Side-chain edits in a minibinder against an archaeal cupin domain-containing protein

Target, the cupin domain-containing protein: MDPYRNGDRMAEIIDTNEFKLKISDTFKKTPIFKFNDQYLGLAWMEGEYRLHRHDKDEVFLVLEGHLSIEVEGRTMEVGPDMAILIKAGEKHRSKATRKTLVAVFEPQNIKIEYLE

Starting binder, 84 residues: NLEELLEEAEEEAAETGVYYQIYRNLTNDILYAALKAGKITLEQENEFQEYLDKELDEAEELGGEEGEEAYRRIFREFARRLER

Modelled complex:
């Protein structure tokens, strides 16, 4: 028995330049891969999302465009190749004045409470 | 129309293995539409979210084909409750 293996799993590859073409909605976290108790997803963002919070941490990595995100009243600017870690409980709101592509890393069962 | 949405979600979930988030996306879209239509309040939306938190956690914990069936059952019951 190999303690480092979990069955006959093999590496998987995805090209986000191709995957992004399948996404038609904005502010919809579209899953790519499940790993451990988390997932990697992709989302187009444009406009302004509702103020909300989560019970777990989440990471947004900007691939294209520009994300302006309000976290606990402070606005933070996240451009390409930059990432933001939003801690559990932090109230936040995403804004993008142009179409912005974001990779999302978070627990697959992350919860949400809307404040607006 | 709800069954068509469910069928699409099932295909995406089977392809990716990420059942929880795909079903949460589906129910989030439906709840937001209900909120914008004035059918539910923000408080009611969050109550539905708490209900779904519990139900979807149970489905994820089951796993396998039992979990997959649980996700479908949960969605149908959610839709029924929202129609009331």
């Amino acid at each position: 028995m190999d303690p480092y293996r979990n069955g006959d799993r093999m590496a998987e590859i995805i090209d986000t330049n191709e995957f992004k073409l399948k996404i038609s909605d904005t502010f919809k976290k579209t899953p790519i891969f499940k790993f451990n108790d988390q997932y990697l997803g992709l989302a187009w963002m444009e406009g302004e999302y509702r103020l909300h919070r989560h019970d777990k941490d989440e990471v947004f990595l900007v691939l294209e465009g520009h994300l302006s995100i309000e976290v606990e009243g402070r606005t933070m600017e996240v451009g390409p190749d930059m990432a933001i870690l939003i801690k559990a409980g932090e109230k936040h709101r995403s804004k993008a004045t142009r179409k912005t592509l974001v990779a999302v890393f978070e627990p697959q069962n992350i919860k949400i409470e809307y404040l607006e | 129309n709800l069954e068509e949405l469910l069928e699409e979600a099932e295909e995406e979930a089977a392809e990716t293995g990420v059942y929880y988030q795909i079903y949460r996306n589906l129910t989030n879209d439906i709840l937001y539409a209900a909120l914008k239509a004035g059918k539910i309040t923000l408080e009611q939306e969050n109550e539905f979210q708490e209900y779904l938190d519990k139900e979807l956690d149970e489905a994820e914990e089951l796993g396998g084909e039992e979990g997959e069936e649980a996700y479908r059952r949960i969605f149908r019951e959610f839709a029924r409750r929202l129609e009331r």

The site comprised target strand residues P31, K34, Y39 and Y114 and loop residues including K28, R50 and Q108 to K111. The helical binder met it through V18, in a loop, and through helices 2 and 3. All structures and outcomes here were predicted, and none was measured. Each design was made from the current lead, initially the starting binder.

Benchmarked against the starting binder, D29E/E45M ranked far lower for predicted binding. In helix 2, binder E29 kept the salt bridge to target K28 and stayed near the like-charged target D25. In helix 3, binder M45 still lay against target Y114 but could not pair with target R50, making that lost salt bridge the likelier cause.

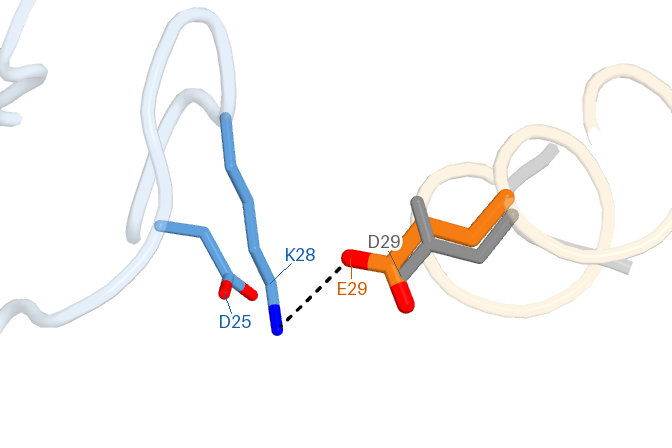
D29E with target D25 and K28; close-ups show the old side chain in gray, the new in orange and target residues in blue. In every panel, a dashed line is a polar contact in that particular model; the discussion ignores those that don't recur across predictions.

Predicted engagement of the target waned with D29G/N46H. Binder G29 gave up the salt bridge to target K28, while H46 in helix 3 retained the hydrogen bond to the target Y114 backbone. Binder Q21 lost its hydrogen bond to target Y39, and packing around Y114 thinned. Glycine may have loosened the helix, or histidine may have fitted poorly.

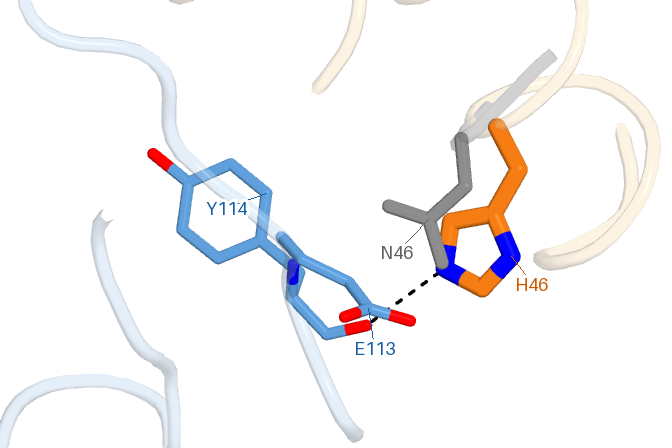
N46H with target E113 and Y114.

The modelled interaction suffered greatly with T16W/L35E. Binder T16 in helix 1 had grazed target P31, I32 and K34, whereas tryptophan rested on target F19 and K22. Position 35 in helix 2 stayed at the fringe of target R50. Binder V18 left target Y39, suggesting that the bulky ring disturbed the adjoining loop.

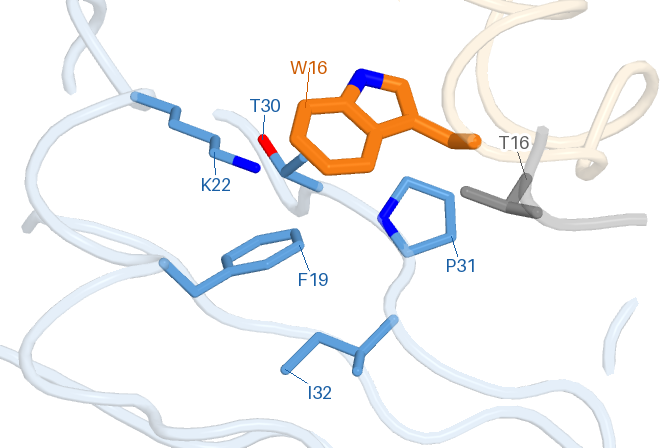
T16W with target F19, K22, P31 and I32.

Y20L/N46Q ranked far below the current lead for predicted binding. Like the tyrosine, binder L20 in helix 2 lay against target Q108 and N109, and binder Q46 still bonded to the target Y114 backbone. However, binder D29 lost its salt bridge to target K28, and binder E45 left Y114. The altered side-chain sizes may have shifted the binder.

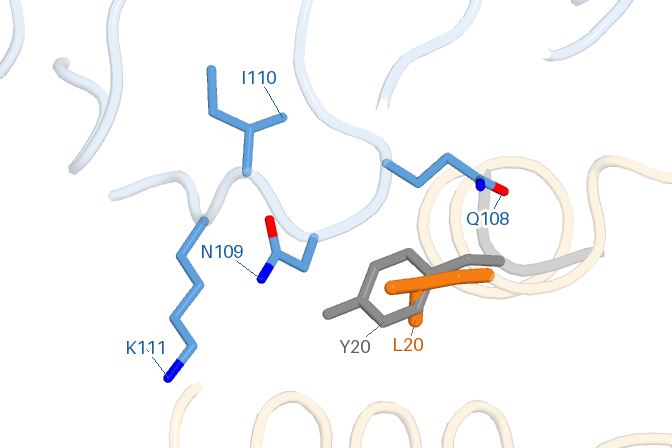
Y20L with target Q108 to K111.

Computed engagement fell sharply with I22K/L35T. Binder I22 in helix 2 had covered target P31, which lysine only skimmed, and binder T35 lost a marginal contact with target R50. Binder V18 also left target Y39. A charged side chain is plausibly a poor partner for the nonpolar proline ring, although the edits were not separated.

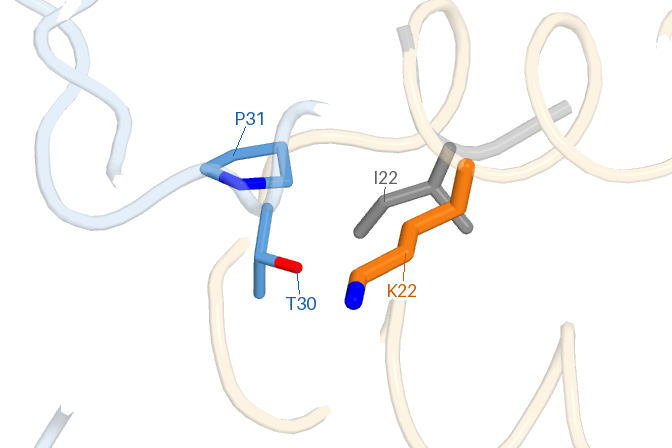
I22K with target T30 and P31.

The predicted interaction was essentially unaffected by D29W/E60L. Binder W29 lost the salt bridge to target K28 and found no stable partner. In helix 3, binder L60 exchanged a salt bridge to target K34 and a hydrogen bond to target Q108 for packing on target N109. Either those polar contacts mattered little or the packing compensated. The starting binder remained the current lead.

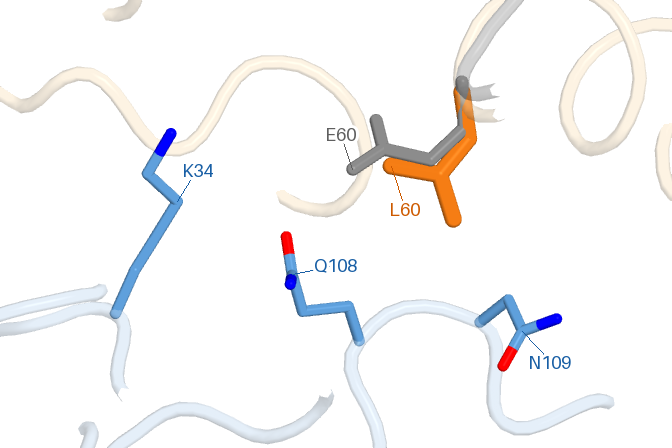
E60L with target K34, Q108 and N109.

Set against the current lead, Y20K/E60D ranked higher for predicted binding and replaced it. Where binder Y20 had leaned on target Q108 and N109, lysine donated hydrogen bonds to the backbone of target N109 and I110. Binder R24 also bonded to that of I110. The shorter D60 no longer reached the target, and binder D57 lost its salt bridge to target K111. Satisfying the loop's backbone carbonyls may have outweighed these losses, but neither edit was tested alone.

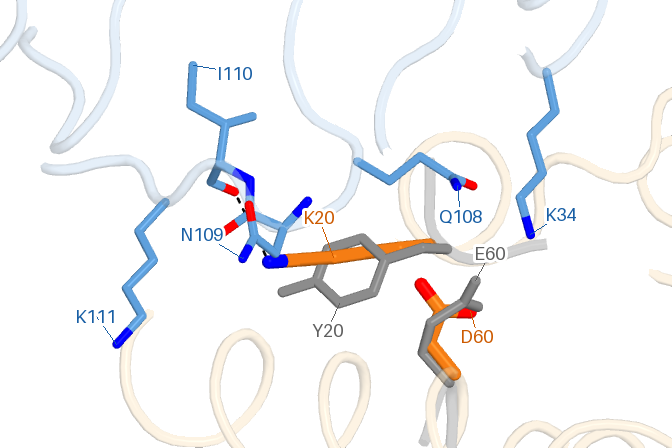
Y20K and E60D with target K34 and Q108 to K111.

Modelled engagement declined with L42I/D57E, both in helix 3. Binder I42 kept target Y114 and E116 but missed L115, and binder E57 lost the aspartate's contact with target N109. Binder K20 moved from the backbone of target N109 and I110 to Q108. Even conservative changes in branching or length apparently upset the fit.

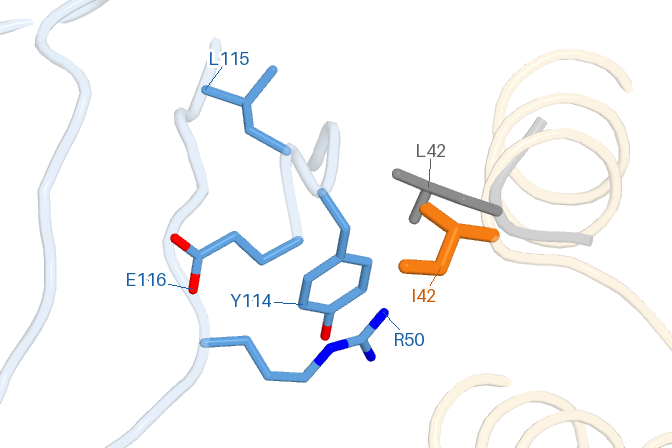
L42I with target R50, Y114, L115 and E116.

The computed interaction benefited from T16S/Q49H, which became the current lead. Binder S16 settled against target P31, which threonine had only brushed. In helix 3, binder H49 kept the glutamine's contact with target I112 and added Y114, although binder K20 lost its bond to target N109. A smaller residue at 16 and a flat ring at 49 may each have allowed closer packing.

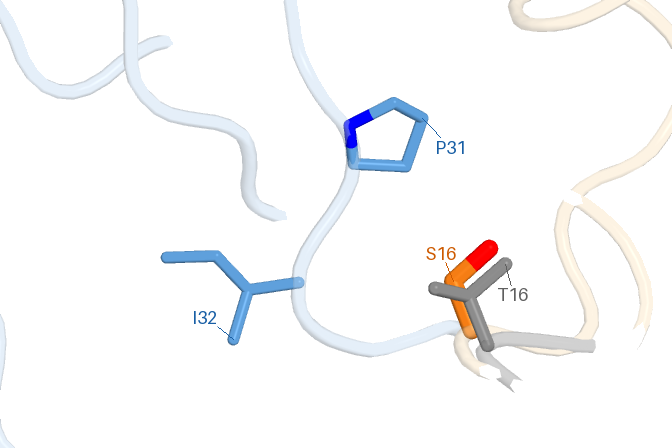
T16S with target P31 and I32.

Compared with this new lead, K20N/N46F ranked far lower for predicted binding. Binder N20 touched target Q108 and N109 but lacked the lysine's bond to the target I110 backbone, which binder R24 also released. Binder F46 stayed against target E113 but had no polar side-chain group for the Y114 backbone. Losing backbone hydrogen bonds in both regions probably explained the drop.

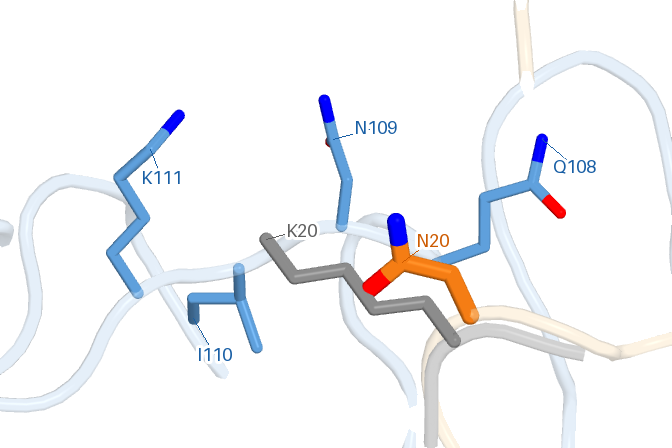
K20N with target Q108 to K111.

Predicted engagement weakened greatly with V18S/N46S. Binder V18 had nestled among target P31, K34 and Y39, of which serine retained only P31. Binder S46 fell short of target E113 and Y114, and binder S16 slipped off P31. Serine seemed too small to replace either the nonpolar valine or the hydrogen-bonding asparagine.

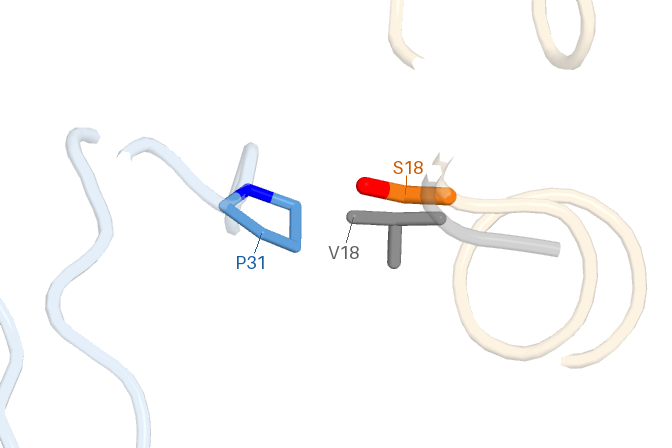
V18S with target P31, the old binder superimposed on the new pose.

The modelled interaction was about the same with R24K/E66A, which was not adopted. Binder R24 in helix 2 had packed against target I110 and bonded to its backbone, whereas lysine merely grazed target I112. Position 66 in helix 4 had no stable target contact in either form. Binder N28 also lost its hydrogen bond to target Y114, so these contacts appeared dispensable here.

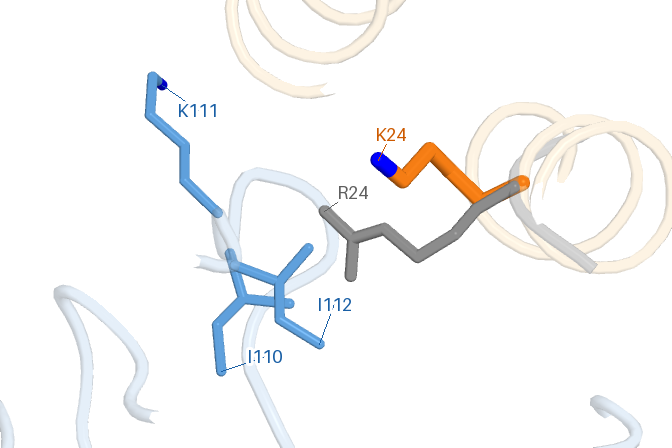
R24K with target I110, K111 and I112.

A14E/E58A ranked about level with the current lead for predicted binding and was not carried forward. Neither position, in binder helices 1 and 3 respectively, held a target contact before or after, consistent with tolerance of charge changes there.

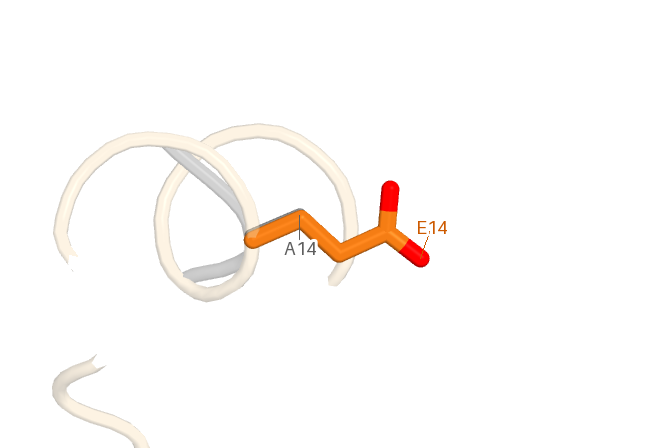
A14E, with no target residue near enough to draw.

Computed engagement dropped steeply with L2A/D53S. In helix 3, binder S53 still touched target K111 but lost the aspartate's hydrogen bond to the target I112 backbone, and binder K20 released target I110. Serine may have been too short to accept that bond. Binder position 2 made no lasting target contact, though an effect on helix 1 could not be excluded.

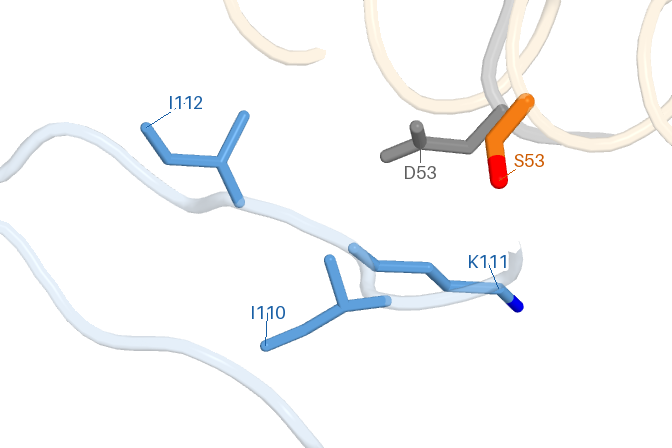
D53S with target I110, K111 and I112.

The predicted interaction suffered with Q21P/D29Y. Binder Q21 had lain across target K29, P31 and Y39 and hydrogen-bonded to Y39. Proline touched target Y39 and Q108 without that bond, and may also have strained helix 2. Binder Y29 lost the salt bridge to target K28, which paired with binder E12 instead. The earlier tolerance of tryptophan at 29 pointed toward proline as the cause.

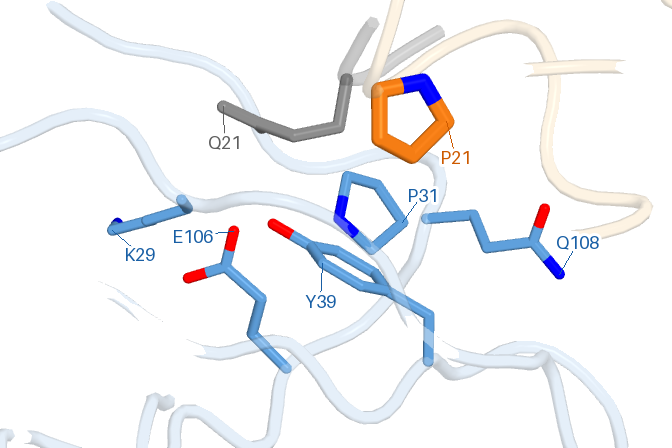
Q21P with target K29, P31, Y39 and Q108.

Benchmarked against the current lead, E66A/A79I ranked about equally for predicted binding and was not retained. Both helix 4 positions stayed out of steady contact with the target. Binder R24 let go of target I110, and binder N28 lost its bond to target Y114, again at no evident cost.

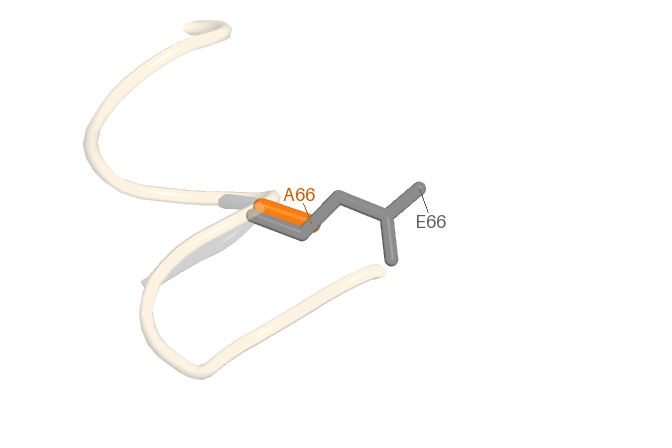
E66A, with no target residue within drawing range.

Modelled engagement waned greatly with S16G/K20Q. Binder G16 no longer touched target P31, and binder Q20 lost the bond to the target I110 backbone without finding another partner. Binder V18 and I22 also parted from target Y39 and P31, respectively. Glycine's flexibility and the loss of the long, charged lysine may both have unseated this end of the binder.

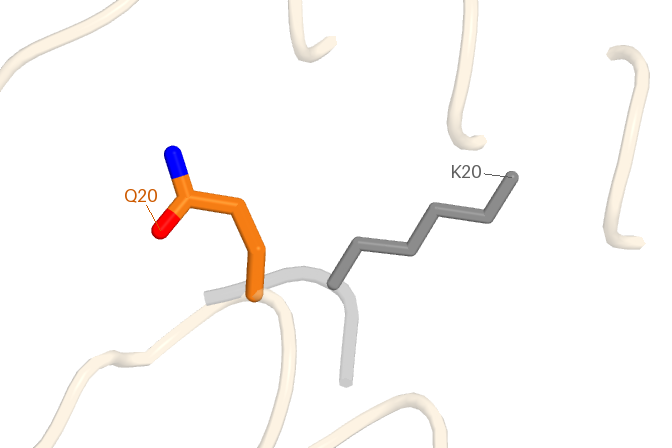
K20Q, the old binder superimposed on the new pose, with no target residue near enough to draw.

The computed interaction was largely unaffected by D29S/L35K, and the current lead stood. Binder S29 shed both the attraction to target K28 and the repulsion from target D25, which may have offset each other. Binder K35 put a positive charge near target R50, which leucine had only skimmed. The contacts did not explain why this carried no apparent penalty.

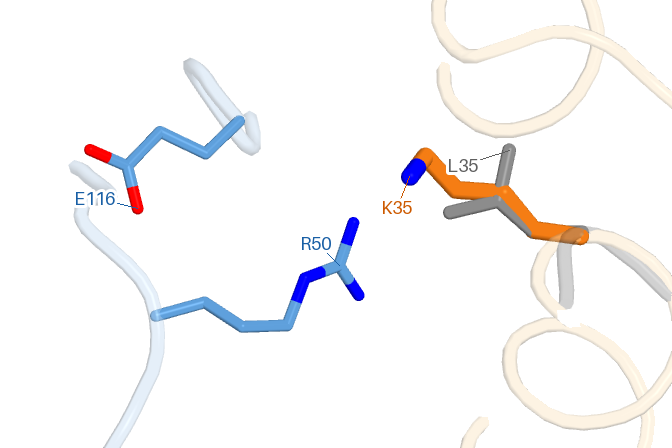
L35K with target R50 and E116.

The best design overall carried T16S/Y20K/Q49H/E60D. It ranked far above the starting binder for predicted binding, and its interface was modelled with confidence.

Final binder: NLEELLEEAEEEAAESGVYKQIYRNLTNDILYAALKAGKITLEQENEFHEYLDKELDEADELGGEEGEEAYRRIFREFARRLER

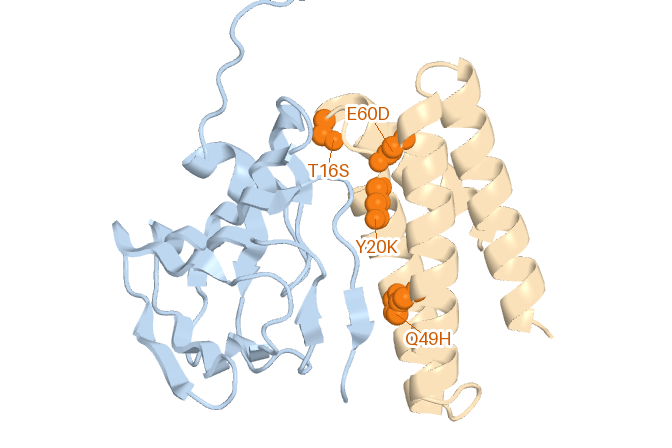
The final complex, with the target in pale blue, the binder in pale orange and side chains that differ from the start as orange spheres.

Because edits came in pairs, preferences at single positions remain inferences. The predictions favored a binder that hydrogen-bonds to the target backbone from I110 to Y114, using a long, positively charged lysine at 20, an aspartate at 53 and an asparagine at 46. Every design that replaced binder N46 fared worse, even when its bond survived. Alongside these, they favored a histidine ring at 49 against target I112 and Y114, leucine at 42 against target Y114 to E116, and an acidic residue at 45 opposite target R50. Around target P31 and Y39, they favored a small serine at binder position 16, nonpolar valine and isoleucine at 18 and 22, and a hydrogen-bonding glutamine at 21.

The predictions disfavored designs with tryptophan or glycine at 16, proline at 21, polar replacements at 18 or 22, or shorter side chains in place of binder K20, N46 or D53. They left more freedom at binder positions 14, 58, 66 and 79, away from the target, and tolerated some changes at 24, 29, 35 and 60, including loss of the salt bridges to target K28 and K34.